Designing a minibinder against a Pseudomonas type III secretion effector protein

How can a small helical protein cover exposed hydrophobic side chains while also satisfying the charges, amides and backbone groups around them? This site on a Pseudomonas type III secretion effector protein poses that problem to a 64-residue minibinder.

Target sequence: MSKLAAILSGSDQNKAQPQAQTSNANNPGSSPNAINYDNSAKRASGAGQSNAQQGGQASYSGQAGDVPKKRGPYSETELVDGFRQEGGTENCVTVGAIKAAMQKEGGPKEVYESVEESGDGFDVKMKDSDKIYHVSKAELDEAAQKSGFKGDNKEMLKDANFMYAVSAKREQEENGGSFGDALGALNHSQPAINGFKRLGLQNHVEQATARELANGAAGVIAQNDHVAAVLNGKVEDYGTLGRTPDAGVFALKLV

Starting binder: MIDLTEEEFDEIYAEQVELFKRLDKNPYGPRSDYARLNKLQGVEGNAGPKSQRHKEFLKAHLKQ

Predicted structure:
Amino acid sequence: MSKLAAILSGSDQNKAQPQAQTSNANNPGSSPNAINYDNSAKRASGAGQSNAQQGGQASYSGQAGDVPKKRGPYSETELVDGFRQEGGTENCVTVGAIKAAMQKEGGPKEVYESVEESGDGFDVKMKDSDKIYHVSKAELDEAAQKSGFKGDNKEMLKDANFMYAVSAKREQEENGGSFGDALGALNHSQPAINGFKRLGLQNHVEQATARELANGAAGVIAQNDHVAAVLNGKVEDYGTLGRTPDAGVFALKLV
Amino acid sequence: MIDLTEEEFDEIYAEQVELFKRLDKNPYGPRSDYARLNKLQGVEGNAGPKSQRHKEFLKAHLKQ
């Protein structure tokens, strides 16, 4: 057996911590989800179990004067306590990228090149091109309902849901279909880089070692079929900080 | 950290290209394909120095 074949065949000790919960546990409504920690109680029950469609995340919705504000990077504590992915969702690629970007950059005013009120919503220019992405307030409300984001920090949830909506708009513009179709596409596994591409950050992402993230670089890991943000050297899953990244996992860092 | 030969990088490279093609065309691909992609990318990303050709491959795929 060649050296490469041996490496690829699993001498790696991945524990699949986030992954072990998605397969055999109670996967409510999405079998590929979802980090179903929850056989053992880590299914961060805040996300997804409430009626998100009825306005569980409606703090953003209907607020015509609620423009994203400059604020700067979010702290680890804010990102863990204030905003988390719902356990029944499969949008980990998008969530991981948003959390990493929030830690490195901040909210929409820091992550994007510009955000301006326009018509029935906002015009967003990302850092990777001159294209303008328009999101309506109705689309922002729909994204907030479908994201499954939970947490105690209303301003952070507004920022996270804003970035989720804009990521869906970019998905729609690049791949076609309705905005709802794009929200559905975000709620599925994808190559890890897609989360950052949909934020317009692809020129600010580098492949990294797991050690670089363990040492504090902002970014995500991808292990098994799951993606998670690494916050100050610790893997964040569904509102819980875990251990440092396993050696040898795929890592992307923001620069 | 593992030093890979150019041939070993080329093998990882070729399989990554095939997985990206499948996964881009079928966003509801099987979990095993995503797990395999993540494994290949992890081995490549944590390996030792890469040639300029392989650095350009990585940049191209990160920008797609």

All structures and outcomes here are computed predictions about the interface, not measurements. Each trial modifies the current lead, meaning the best design so far. Residues belong to the binder unless marked as the target's.

Problem 1. What does L4A do in the opening loop?

Solution. Predicted binding is reduced. Leu4 only grazes target Lys3 and Leu4, yet the alanine variant cannot be placed reliably. Such light contacts do not explain the loss.

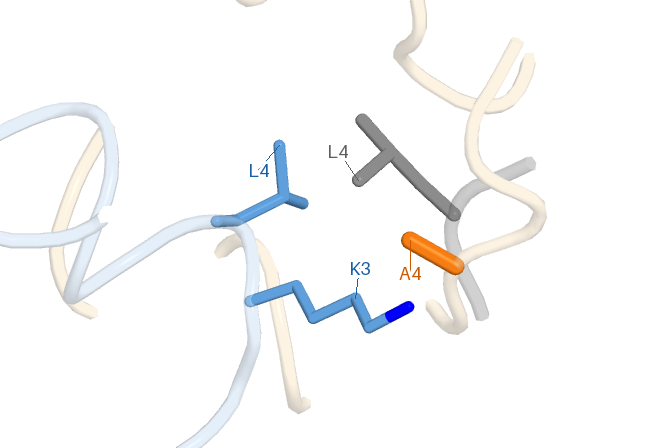
L4A beside target Lys3 and Leu4, with the old side chain gray, the new one orange and target residues blue. The close-ups each come from a single predicted structure, whose polar contacts are dashed; a bond that most other predictions lack is treated as absent in the text.

Problem 2. How does E44S/K63M, in helices 2 and 3, fare?

Solution. Predicted binding is greatly improved, and this becomes the current lead. Glu44 brushes target Gln207, whereas Ser44 has no lasting contact. Met63, unlike lysine, rests against target Gln202, and Phe20 gains target Ile193. Neither swap can be credited alone.

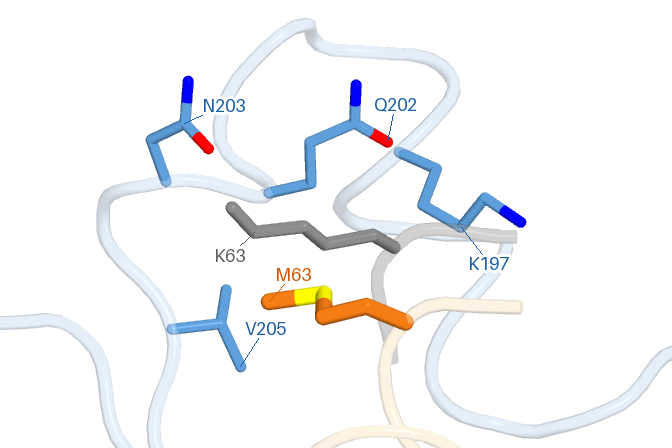
K63M near target Lys197, Gln202, Asn203 and Val205.

Problem 3. What follows from G42K/V43A in helix 2?

Solution. The pair is expected to reduce affinity sharply. Gly42 skims target Gly248, Val249 and Phe250, while Val43 covers target Ile7 and Leu8. The variant has no dependable placement, perhaps because lysine crowds one surface while alanine uncovers the other.

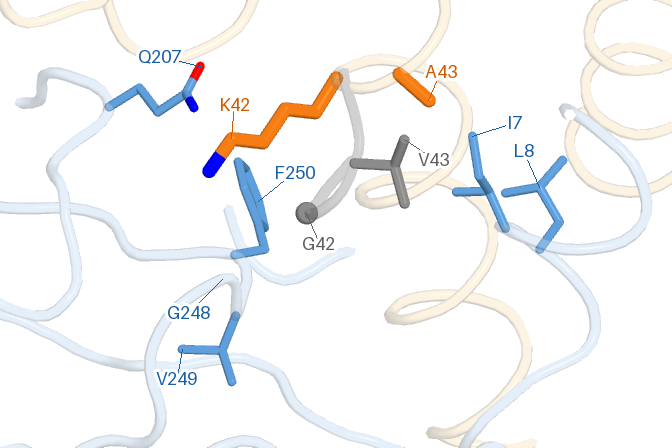
G42K/V43A overlaid on the earlier pose, near target Ile7, Leu8 and Phe250.

Problem 4. What about Y28T/R31A, in a loop and helix 2?

Solution. Predicted binding is greatly reduced, with no trustworthy pose. Tyr28 lies against target Gly184 and His188 and hydrogen-bonds to the target's Ala185 backbone. Arg31 forms salt bridges with target Glu90 and Asp225. The shorter replacements probably cannot supply this ring surface and charge.

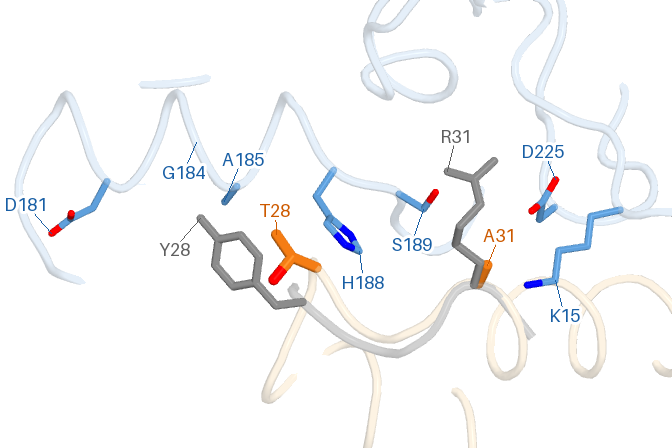
Y28T/R31A overlaid on the earlier pose, near target Ala185, His188 and Asp225.

Problem 5. How does helix 2 respond to S44Q?

Solution. The swap is expected to reduce affinity. Glutamine just reaches target Gln207, while Phe20 loses target Pro191 and Ile193. A longer side chain here may shift the binder off that hydrophobic patch.

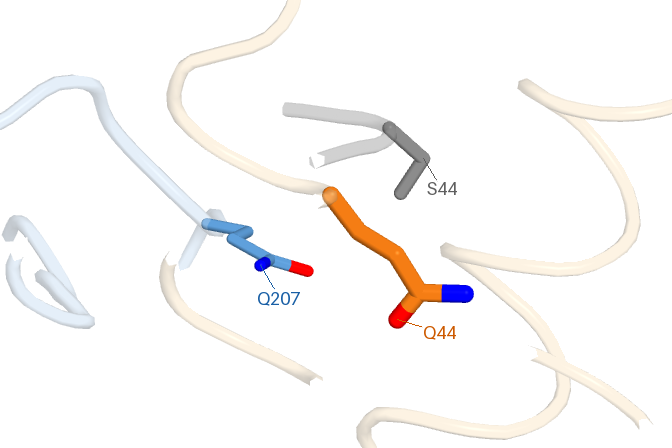
S44Q beside target Gln207.

Problem 6. What does H61Y do in helix 3?

Solution. Predicted binding is improved, and the swap is carried forward. Neither ring holds a steady target contact here, so the benefit may be indirect. Nearby, the Leu62 and Met63 backbones gain hydrogen bonds to target Gln202.

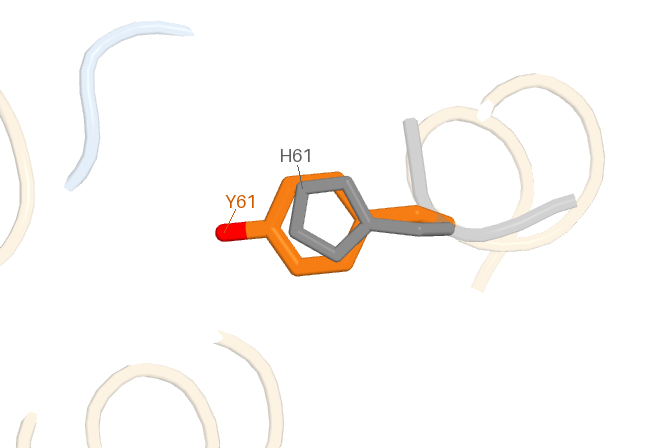
H61Y, with no target residue close enough to draw.

Problem 7. How does S44Q fare with Tyr61 present?

Solution. Predicted binding is greatly reduced. Glutamine again brushes target Gln207, Phe20 again loses target Ile193, and Leu62 loses its bond to target Gln202. The repetition suggests that position 44 suits a small side chain.

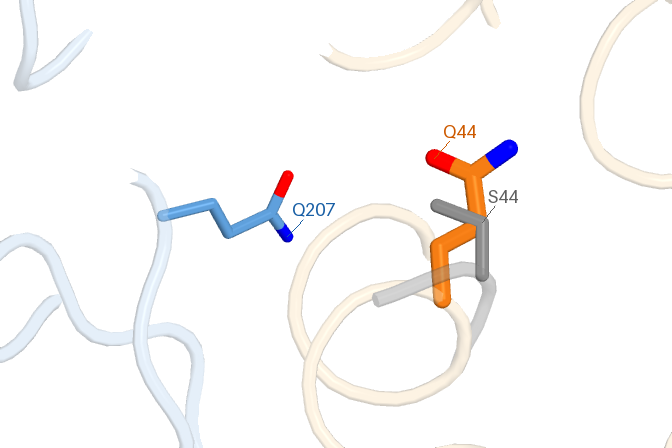
S44Q next to target Gln207.

Problem 8. What comes of F20Y/Y34V, in helices 1 and 2?

Solution. Predicted binding is reduced. Tyr20 keeps target Pro191 but loses target Ile193. Val34 still meets target Ser189 and Gln190, but lacks tyrosine's hydrogen bond to that serine's backbone. Either loss could matter.

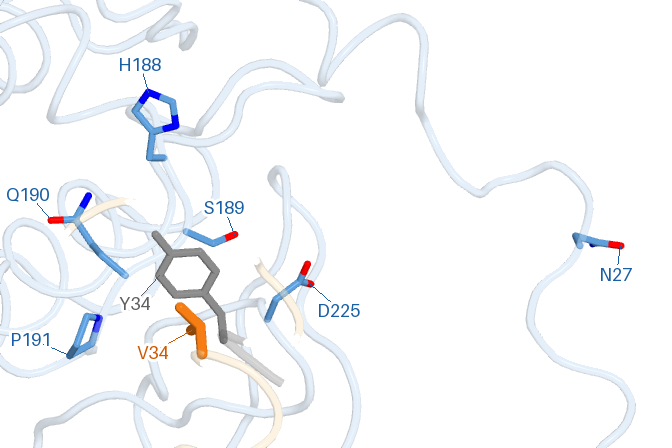
Y34V among target His188, Ser189, Gln190 and Pro191.

Problem 9. What is the effect of P30S/K39R, in a loop and helix 2?

Solution. A large drop in affinity is expected. Arg39 keeps target Leu8 but trades lysine's salt bridge with target Asp12 for a hydrogen bond to the target's Ile7 backbone. Neither residue at position 30 has a steady partner, though proline may brace the loop. Phe20 also leaves its hydrophobic patch.

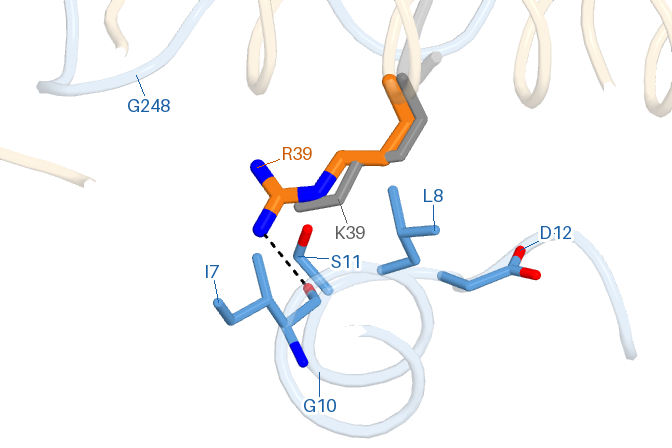
K39R near target Ile7, Leu8 and Asp12.

Problem 10. What happens with R36E/N38V in helix 2?

Solution. Predicted binding is greatly reduced, and the variant's position is uncertain. Arg36 lies against target Leu8, while Asn38 meets target Ala222 and bonds to the target's Asn224 backbone. Valine's side chain cannot make that bond, and glutamate may be repelled by target Asp12.

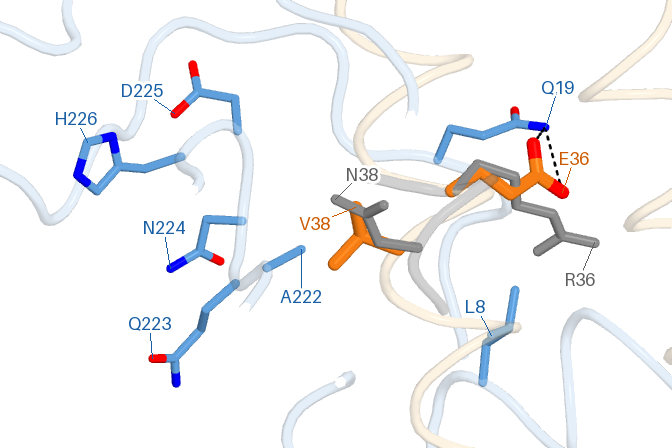
R36E/N38V near target Leu8, Ala222 and Asn224.

Problem 11. How does the loop swap P27H fare?

Solution. It is expected to reduce affinity substantially. Proline only skims the surface, whereas histidine bonds to target Glu171 and presses on target Ala185. However, Phe20 loses target Ile193, and Tyr34 loses its bond to target Ser189. Proline's rigidity may help position both.

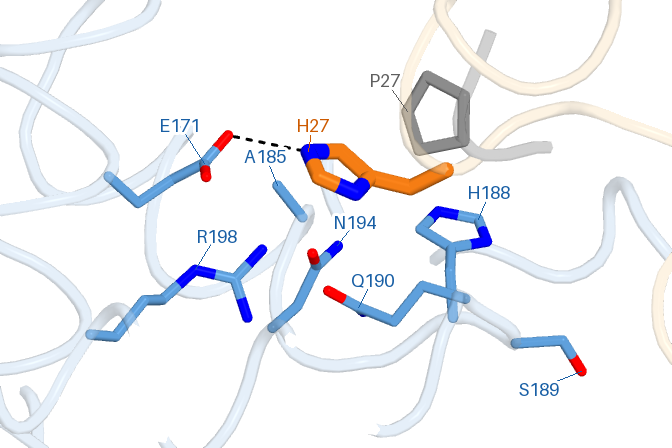
P27H near target Glu171, Ala185 and His188.

Problem 12. What does G45A do in helix 2?

Solution. Predicted binding is reduced. Glycine grazes target Gln207, while alanine sits against target Gln207 and Phe250. Gln64 loses a backbone bond to target Gln202. The added methyl may disturb the fit, but the contacts give no clear cause.

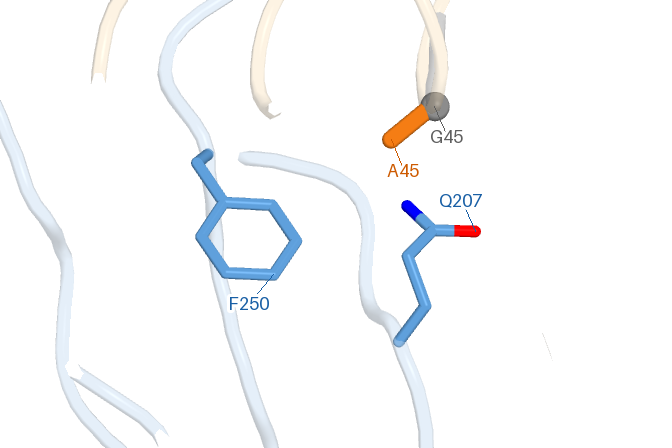
G45A beside target Gln207 and Phe250.

Problem 13. What about A35S/G42A, also in helix 2?

Solution. Predicted binding is essentially unchanged, so the current lead stays. Ser35 replaces alanine's packing against target Asp225 with a bond to its backbone, and Ala42 settles against target Val249 and Phe250. Both sites seem to have room for a small addition.

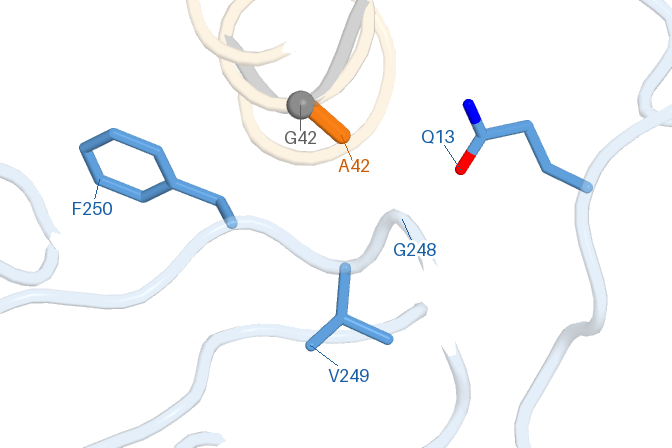
G42A near target Gly248, Val249 and Phe250.

Problem 14. What follows from R31Y/L37M in helix 2?

Solution. Expected affinity falls steeply, and no reliable pose emerges. Arg31 pairs with target Asp225, and Leu37 covers target Pro191. Losing the positive charge is a plausible cause, as in trial 4, though neither trial isolates it.

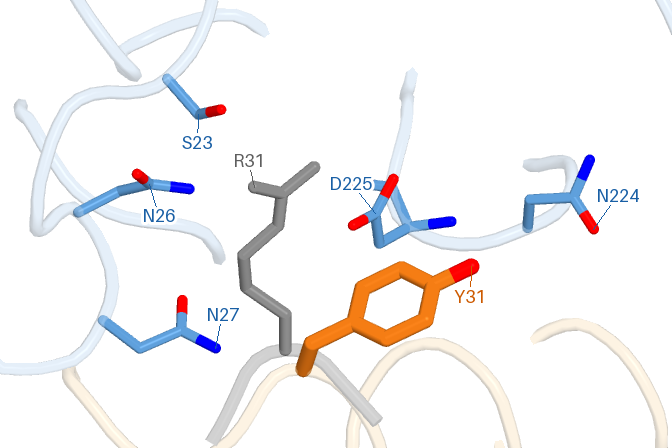
R31Y overlaid on the earlier pose, near target Asn26, Asn224 and Asp225.

Problem 15. How do the swaps K39R/G45A behave together?

Solution. Predicted binding is reduced. Arg39 again gives up the salt bridge to target Asp12, and Ala45 again meets target Gln207 and Phe250. Since G45A is unfavorable alone, arginine's share is unclear.

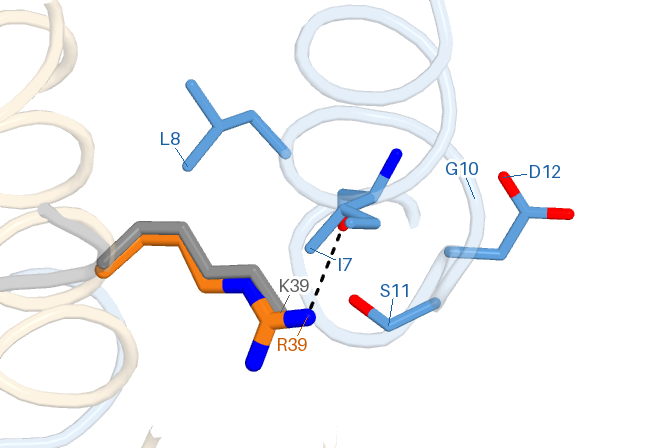
K39R beside target Ile7, Leu8, Ser11 and Asp12.

Problem 16. What does K50L/M63K do in helix 3?

Solution. The pair is expected to enhance affinity and is carried forward. Position 50 has no steady target contact before or after, and restoring Lys63 removes methionine's contacts with target Gln202. The Ser51 and Lys55 backbones gain bonds to target Gln207, suggesting that the helix settles differently.

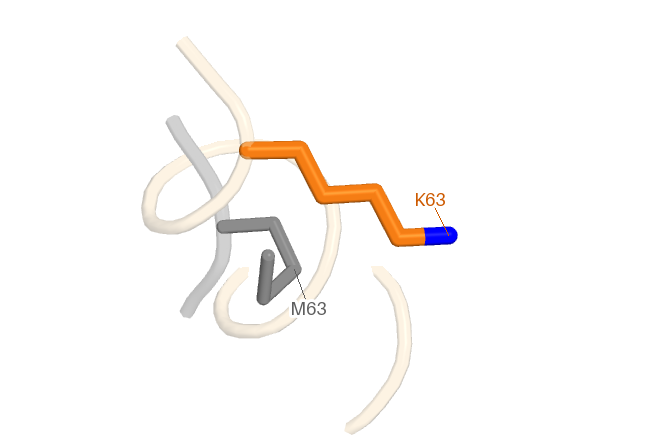
M63K with the old binder overlaid on the new pose and no target residue close enough to draw.

Problem 17. What comes of D33Y/L62A, in helices 2 and 3?

Solution. Predicted binding is greatly reduced. Leu62 covers target Ile193, Lys197 and Gln202, whereas alanine loses the lysine contact and the backbone bond to the glutamine. Position 33 has no steady partner either way, so the smaller side chain at 62 is the likelier cause.

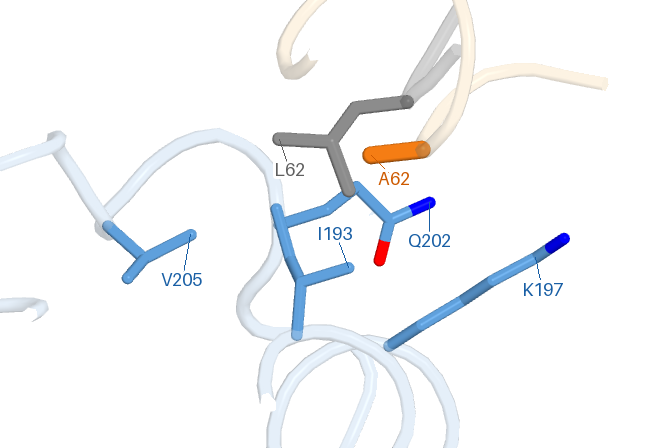
L62A near target Ile193, Lys197 and Gln202.

Problem 18. How does E11K/V43I, in helices 1 and 2, fare?

Solution. Expected affinity is about the same, and the swaps are not kept. Lys11 meets target Leu4 as glutamate does, and Ile43 meets target Ile7 as valine does. Nonpolar contact probably matters more here than exact identity.

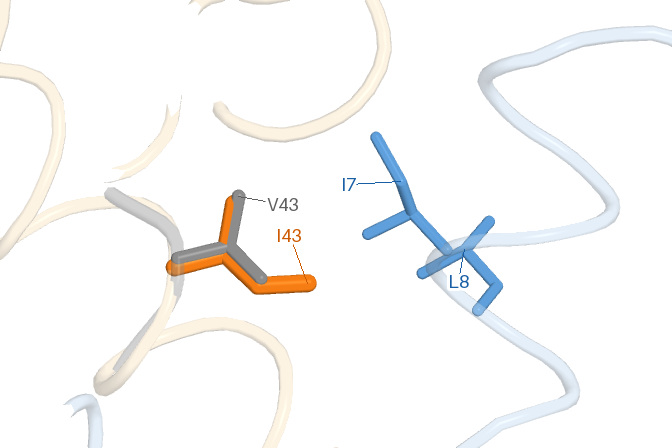
V43I beside target Ile7 and Leu8.

The best design overall comes from trial 16. It carries E44S/K50L/H61Y, with a confidently modelled interface and predicted binding greatly improved over the start.

Final binder: MIDLTEEEFDEIYAEQVELFKRLDKNPYGPRSDYARLNKLQGVSGNAGPLSQRHKEFLKAYLKQ

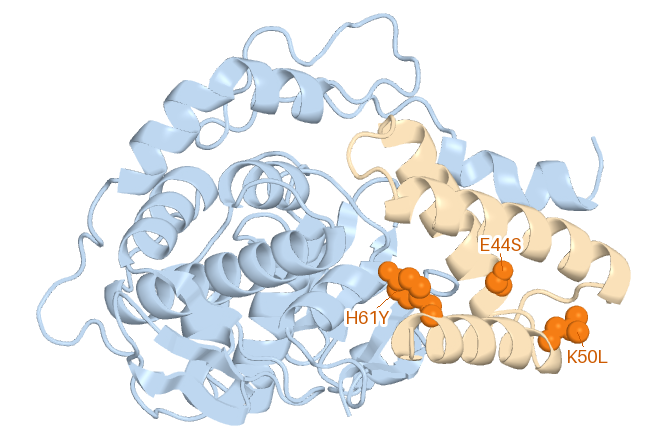
The final complex, with the target pale blue, the binder pale orange and side chains changed from the start as orange spheres.

The predictions favor a binder that covers several hydrophobic patches. Ile12, Leu40 and Val43 meet target Leu4, Leu8 and Ile7, respectively. Phe20, Leu37, Leu58 and Leu62 gather around target Pro191 and Ile193, joined in the final model by Tyr61. Around these patches, the models favor tyrosines at 28 and 34 and asparagine at 38 for bonds to the target backbone, and positive charges at 31, 36 and 39 facing target Asp225 and Asp12. Much of this rests on modelled contacts or paired swaps.

Single swaps favor Leu4, Pro27, Ser44, Gly45 and Tyr61 in the binder. The predictions argue against added bulk at 44 or 45, and against gaining a local contact at the cost of Phe20's place on its hydrophobic patch.